An antibody Fv against a helix-turn-helix family protein

The starting design was an antibody Fv that sat across helices and adjoining loops of its target, a helix-turn-helix family protein from Eubacteriales. All structures and binding effects described here were predicted, and none was measured.

Target: MKKELRILRAKYDLTQEALAQKLGVGKASYSRKENGKNPFSVDEVTKLKNIFSLTDEEVVKIFLT

Starting design: VH: QVQLVQSGAEVKKPGASVKVSCKAFGYTRLGSLIHWVRQAPGQGLEWVGWIIPKDGETKYAQKFQGRVTMTRDTSISTAYMELSRLRSDDTAVYYCARHIRVSDTATFPVWGQGTMVTVSS VL: DIQMTQSPSSVSASVGDRVTIACRASQDINKKLNWYQQRPGKAPQLLIYAASNLESGVPSRFSGSGSGTDFTLTINSLQPEDFATYYCQQDRIGYLTFGGGTKLEIK

Predicted starting complex, target first:
Amino acid sequence: MKKELRILRAKYDLTQEALAQKLGVGKASYSRKENGKNPFSVDEVTKLKNIFSLTDEEVVKIFLT
Amino acid sequence: QVQLVQSGAEVKKPGASVKVSCKAFGYTRLGSLIHWVRQAPGQGLEWVGWIIPKDGETKYAQKFQGRVTMTRDTSISTAYMELSRLRSDDTAVYYCARHIRVSDTATFPVWGQGTMVTVSS
Amino acid sequence: DIQMTQSPSSVSASVGDRVTIACRASQDINKKLNWYQQRPGKAPQLLIYAASNLESGVPSRFSGSGSGTDFTLTINSLQPEDFATYYCQQDRIGYLTFGGGTKLEIK
């Protein structure tokens, strides 16, 4: 999970702060979720799917395994 | 405007190594991903690998594992690709490409001008 | 790995013609497909990103469509400068894969 999200942020040229704002969470909260310390909500996963144009397979791979 | 400028052409003998540089100018983030891609004369495009300059993390195509090393010097906004144990079929133009965000949902790579590497006896 | 199959490998056409180039991915890539034009001796130039969005400065006679696995580049009313090689490229997470290219030649 966390490695894939860091790569996606690098590919999309996004900071943790910018992505946190898009999710409606604080930077520290986002950092904990990206590092696997806290789960993402279904709403947050849905937003990330749109932001990164993820396929259903990618969502399963990143968030459900 | 983002611009990637690569080092000049190189002529090498089989068995040697080559190190190609790619310097970024303009809008640039250290966290953005840089790809290396090559194209042999008359052939298609082949991905070599990527590096994330901020932390130095890399991924290499299987074909190049053990022969390629990608590094960077963030103080001069420069990425490097080194290919060792060169052989004649490594003759190609080597490109760097960097992802640039263009919308909330899309990015695309910006390409360097290419570096011709010729490997001949 | 995601394989990109591009067809045709070459096409002969006349100025003013409409040309369609196809690209198929072996797996779902959503809209993560770019189209490039490459003139001889030059670096590839981005034409279309995210399947259908024209890069700044690209003429409107170029269009892209598709999602999932099947994608199309269309060039309406070919101009002399359009005779080049065209590549599709997926950029799904972790790596890039290119189609084999389509050489567009003047008839």

Residues are numbered sequentially along each chain. VH covered the target's first helix and the following loop: VH W50, I52 and L33 lay against target I7 and A10, while VH Y27 and R29 engaged target D13. VL D91 formed a salt bridge with target K11, VL N30 and K32 met the loop around target S53, and VL R92 paired with target E57 and E58. Each new design was made from the baseline, meaning the best design so far, and compared with it.

1. The first design changed D to Q at position 91 and I to H at position 93 of VL, both in CDR-L3. It scored below the starting design. VL D91 had paired with target K11, and VL I93 had rested against target E4 and L8. Losing a complementary charge or a hydrophobic contact could have been costly, but the new complex could not be modelled reliably, and neither substitution could be singled out.

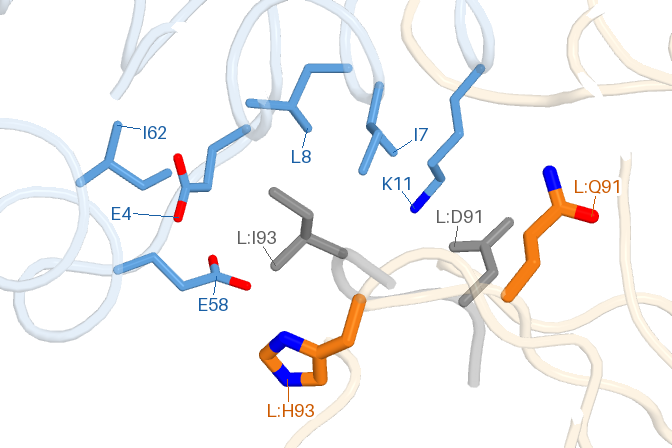
VL D to Q at position 91 and I to H at position 93 near target E4, L8 and K11, with old side chains gray, new ones orange and target residues blue. Here and below, any dashes link polar atoms that lie close in one sampled model; some don't hold up in repeat predictions, and the text doesn't count them.

2. Changing D to Y at position 55 of VH, in CDR-H2, left the design about level with the baseline. The aspartate had no consistent partner, whereas the tyrosine lay against target R6 and hydrogen-bonded to target R9. These added contacts brought no clear advantage, and the substitution was not kept.

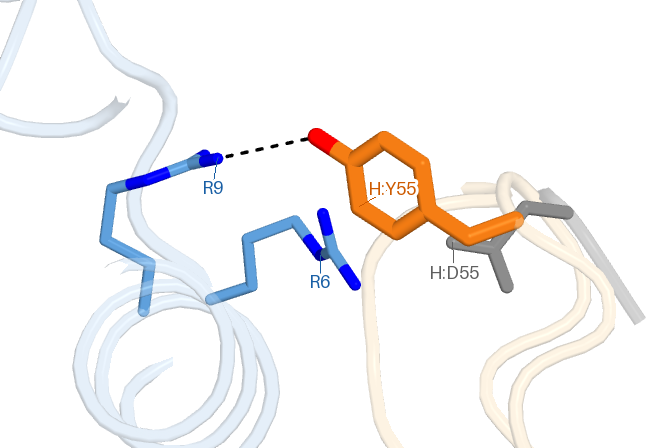
VH D to Y at position 55, with target R6 and R9.

3. Two VH substitutions, G to R at position 31 in CDR-H1 and T to V at position 105 in CDR-H3, together scored about the same as the baseline. Both original residues had only grazed the target. VH R31 formed a salt bridge with target D13, while VH V105 met target I51 and hydrogen-bonded through its backbone to target S53. The contacts did not explain the lack of gain, and the baseline stood.

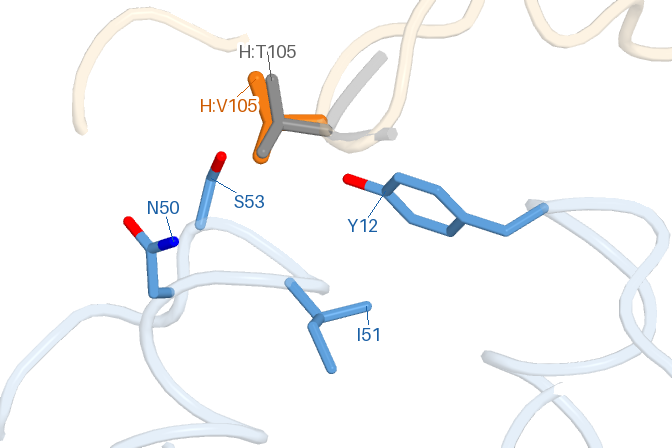
VH T to V at position 105, with target Y12, N50, I51 and S53.

4. With H to T at position 99 of VH, at the base of CDR-H3, the design scored above the baseline and replaced it. The histidine had pressed against target K11, whereas the threonine only brushed target K11 and D13. Nearby, VH S32 now met target D13, VH L33 met target K11, and the VH R101 backbone hydrogen-bonded to target D13. The smaller residue may have let these neighbours settle closer, although VH T107 eased away from target Y12 and VL K32 lost its bond to the target F52 backbone.

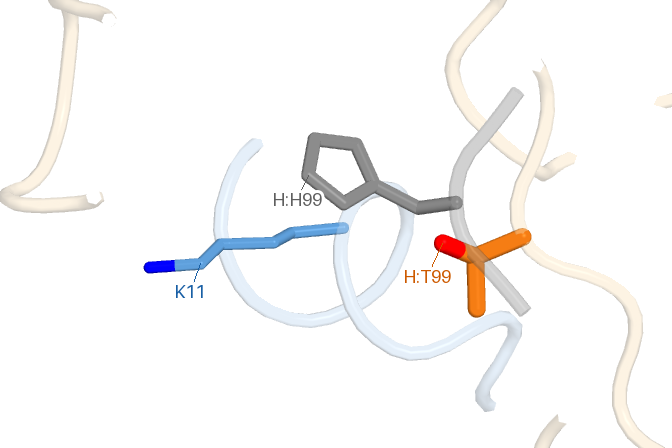
VH H to T at position 99, with target K11.

5. A design carrying N to R at position 30 of VL, in CDR-L1, scored below the baseline. The asparagine had hydrogen-bonded to the backbone of target S53 and L54. Arginine kept only the L54 bond and brought a positive charge close to target K49, and VL K32 lost its salt bridge with target E58. Repulsion and a poorer fit to the loop were plausible causes.

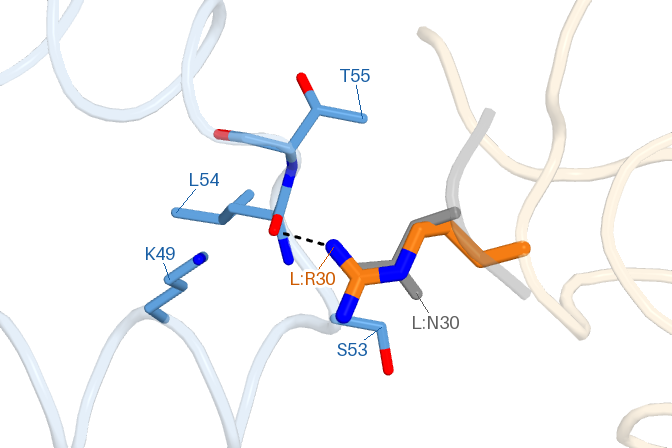
VL N to R at position 30, with target K49, S53, L54 and T55.

6. The next design combined D to Y at position 55 of VH with I to Y at position 100 of VH, in CDR-H3. It scored below the baseline. VH D55, which in this baseline formed a salt bridge with target R6, gave way to tyrosine contacts with target R6 and R9. VH position 100 scarcely reached target D13 with either residue, but VH Y27 lost its hydrogen bond to D13. This comparison could not apportion the loss between the substitutions.

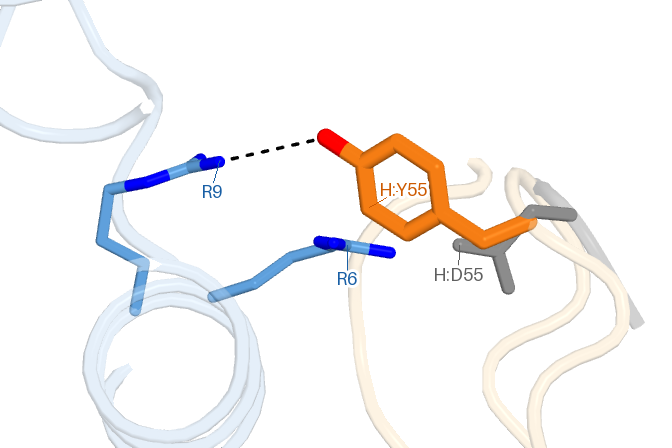
VH D to Y at position 55, with target R6 and R9.

7. Changing R to N at position 92 of VL, in CDR-L3, made little difference and was not kept. The arginine's salt bridges with target E57 and E58 disappeared, leaving a glancing contact with E58. VL I93 gained contact with target I62, while VH R101 lost hydrogen bonds to target Y12 and D13. The salt bridges apparently offered little net benefit, perhaps because pairing charges also strips them of water.

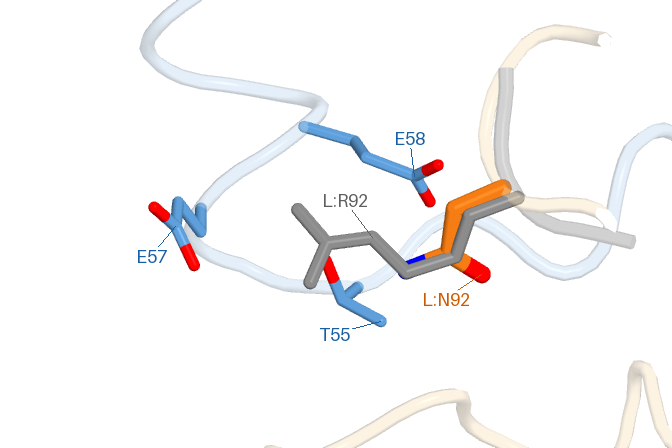
VL R to N at position 92, with target T55, E57 and E58.

8. Pairing D to L at position 104 of VH, in CDR-H3, with D to H at position 28 of VL, in CDR-L1, gave a design that scored below the baseline. At VH position 104, a backbone hydrogen bond to target K22 was replaced by packing, and VL H28 largely lost the aspartate's contact with target T55. VH R101 also lost hydrogen bonds. Removing an acid near a lysine may have hurt, but neither substitution was tested alone.

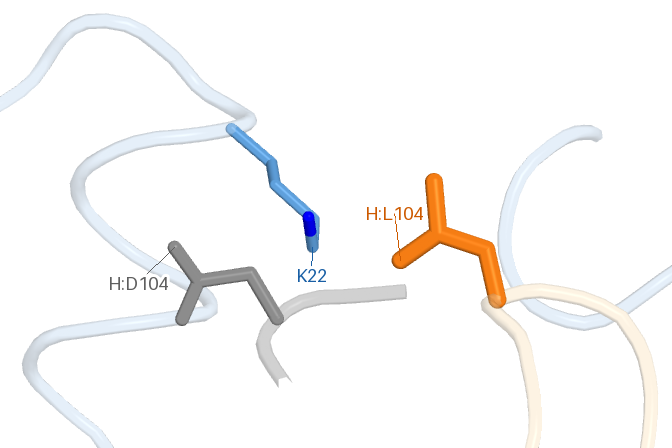
VH D to L at position 104 beside target K22, with the old binder superimposed on the new pose.

9. Made alone, I to Y at position 100 of VH scored below the baseline. Both residues only skimmed target D13, yet VH Y27 lost its hydrogen bond to D13, and VH R101 lost bonds to target Y12 and D13. The bulky ring probably disturbed the neighbouring loops, which could also account for design 6.

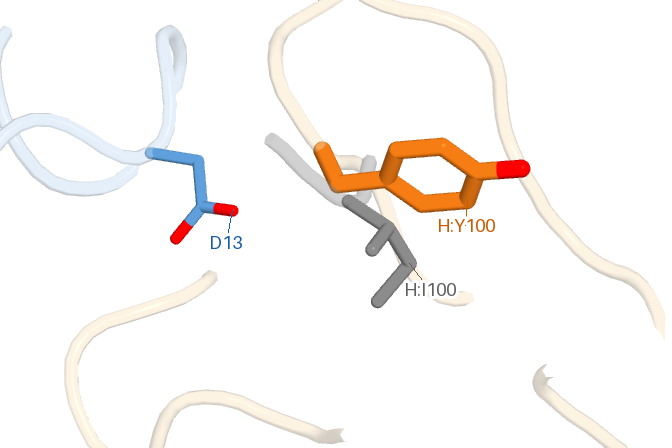
VH I to Y at position 100, with target D13.

10. This design joined D to Y at position 55 of VH with R to N at position 92 of VL. It scored above the baseline, and both were carried forward. VH Y55 traded a salt bridge with target R6 for packing against it and a hydrogen bond to target R9, a natural fit for a flat ring bearing a hydroxyl. VL N92 gave up the bridges to target E57 and E58. Neither substitution had helped alone, although the tyrosine had been tested singly only on the starting design. The contacts did not show why the pair did better.

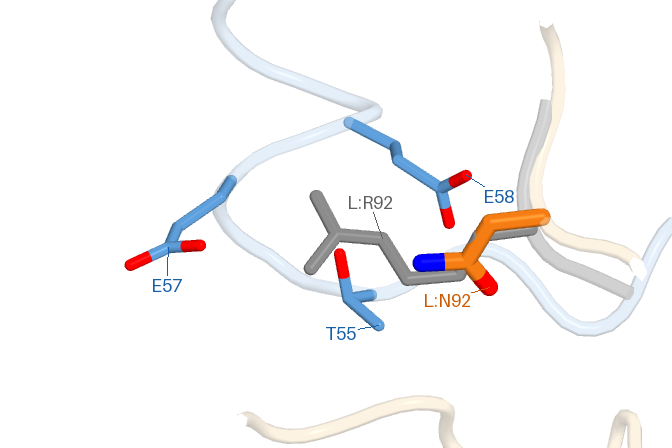
VL R to N at position 92, with target T55, E57 and E58.

11. Reverting Y to D at position 55 of VH while changing T to Y at position 99 of VH put the design below the baseline. The aspartate regained its salt bridge with target R6 at the expense of the ring's contacts, and VH I52 lost contact with target I7. VH Y99, despite its size, engaged target K11 and D13 no more than threonine had. The reversal alone might have explained the drop, so the effect of VH Y99 remained uncertain.

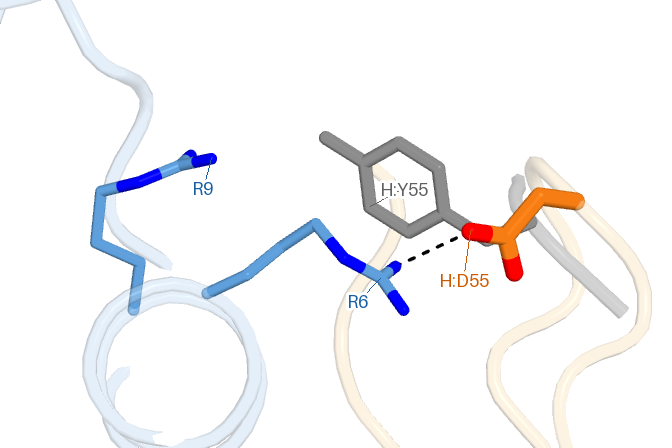
VH Y to D at position 55, with target R6 and R9.

12. The substitution T to L at position 107 of VH, in CDR-H3, scored above the baseline and was retained. The threonine had made only marginal contact with target Y12, whereas leucine packed against it. With no other contacts changing, the likely explanation was a longer nonpolar side chain reaching the aromatic ring.

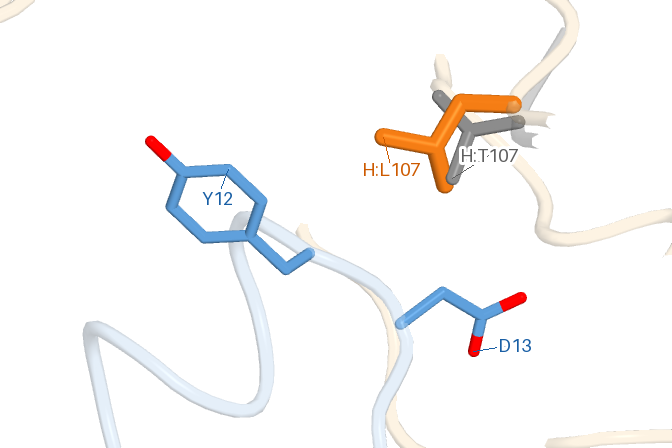
VH T to L at position 107, with target Y12 and D13.

13. A reversal, N to R at position 92 of VL, scored below the baseline. The salt bridges with target E57 and E58 returned, but VL D28 lost contact with target T55, and VL N30 lost its bond to the target L54 backbone. In this setting arginine may have reached the glutamates at the expense of CDR-L1. Since the two residues had been level in design 7, the preference seemed to depend on the rest of the binder.

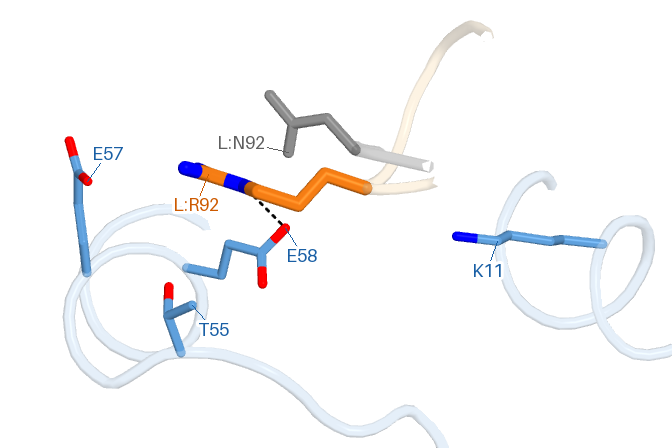
VL N to R at position 92, with target K11, T55, E57 and E58.

14. With D to Q at position 28 of VL, in CDR-L1, the design scored on a par with the baseline, which stood. Both side chains rested against target T55, suggesting that this contact did not need a negative charge.

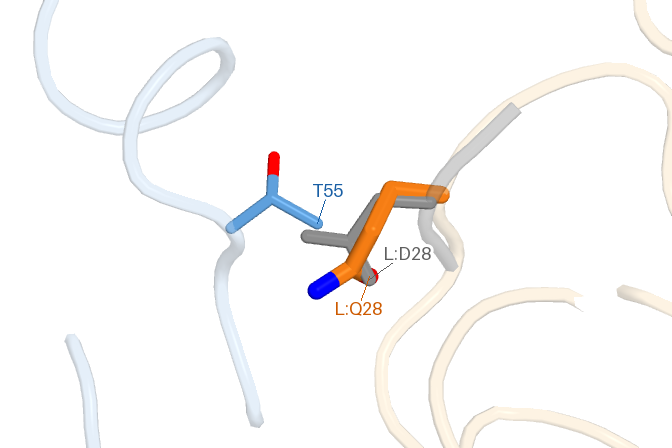
VL D to Q at position 28, with target T55.

15. Changing Q to R at position 27 of VL, also in CDR-L1, produced no clear change and was not kept. The glutamine had just reached target E57, and the arginine found no lasting partner. An opposite charge at the rim of the interface was evidently not enough to form a salt bridge.

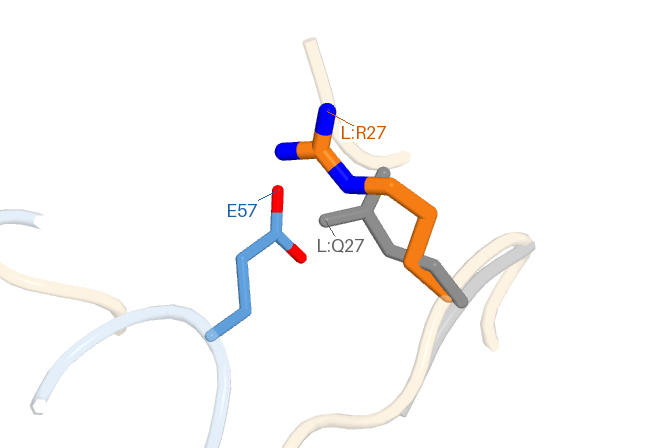
VL Q to R at position 27, with target E57.

Design 12 was the best overall and scored far above the starting design, with moderate confidence in its predicted interface. It carried VH Y55, T99 and L107, together with VL N92.

Final design: VH: QVQLVQSGAEVKKPGASVKVSCKAFGYTRLGSLIHWVRQAPGQGLEWVGWIIPKYGETKYAQKFQGRVTMTRDTSISTAYMELSRLRSDDTAVYYCARTIRVSDTALFPVWGQGTMVTVSS VL: DIQMTQSPSSVSASVGDRVTIACRASQDINKKLNWYQQRPGKAPQLLIYAASNLESGVPSRFSGSGSGTDFTLTINSLQPEDFATYYCQQDNIGYLTFGGGTKLEIK

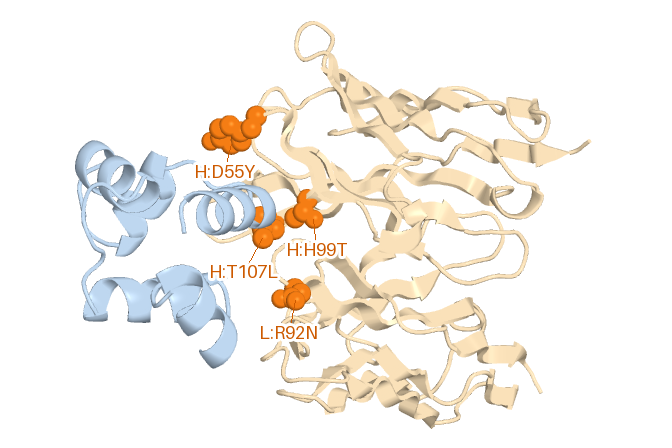
The whole final complex, with the target pale blue, the binder pale orange and the side chains that differ from the start as orange spheres.

The predictions favored a binder that closely followed the target from R6 to L14. They preferred a small residue, threonine, at VH 99, a nonpolar leucine at VH 107 against target Y12, and tyrosine at VH 55 against target R6 and R9 in combination with a neutral asparagine at VL 92. Around these, hydrophobic VH L33, VH W50 and VL I93 covered the first helix, VH Y27, R29 and R101 made polar contacts with target D13, and acidic VL D91 paired with target K11, though none of these was varied alone. At VL 30, a short amide suited the backbone of target S53 and L54.

The predictions disfavored tyrosine at VH 100, arginine at VL 30 near target K49 and, in the final setting, arginine at VL 92. They also disfavored the paired replacements tried at VL 91 and 93, and at VH 104 and VL 28. Added salt bridges were a poor guide to predicted affinity, and a substitution's effect on its neighbours often appeared to matter as much as its own contacts.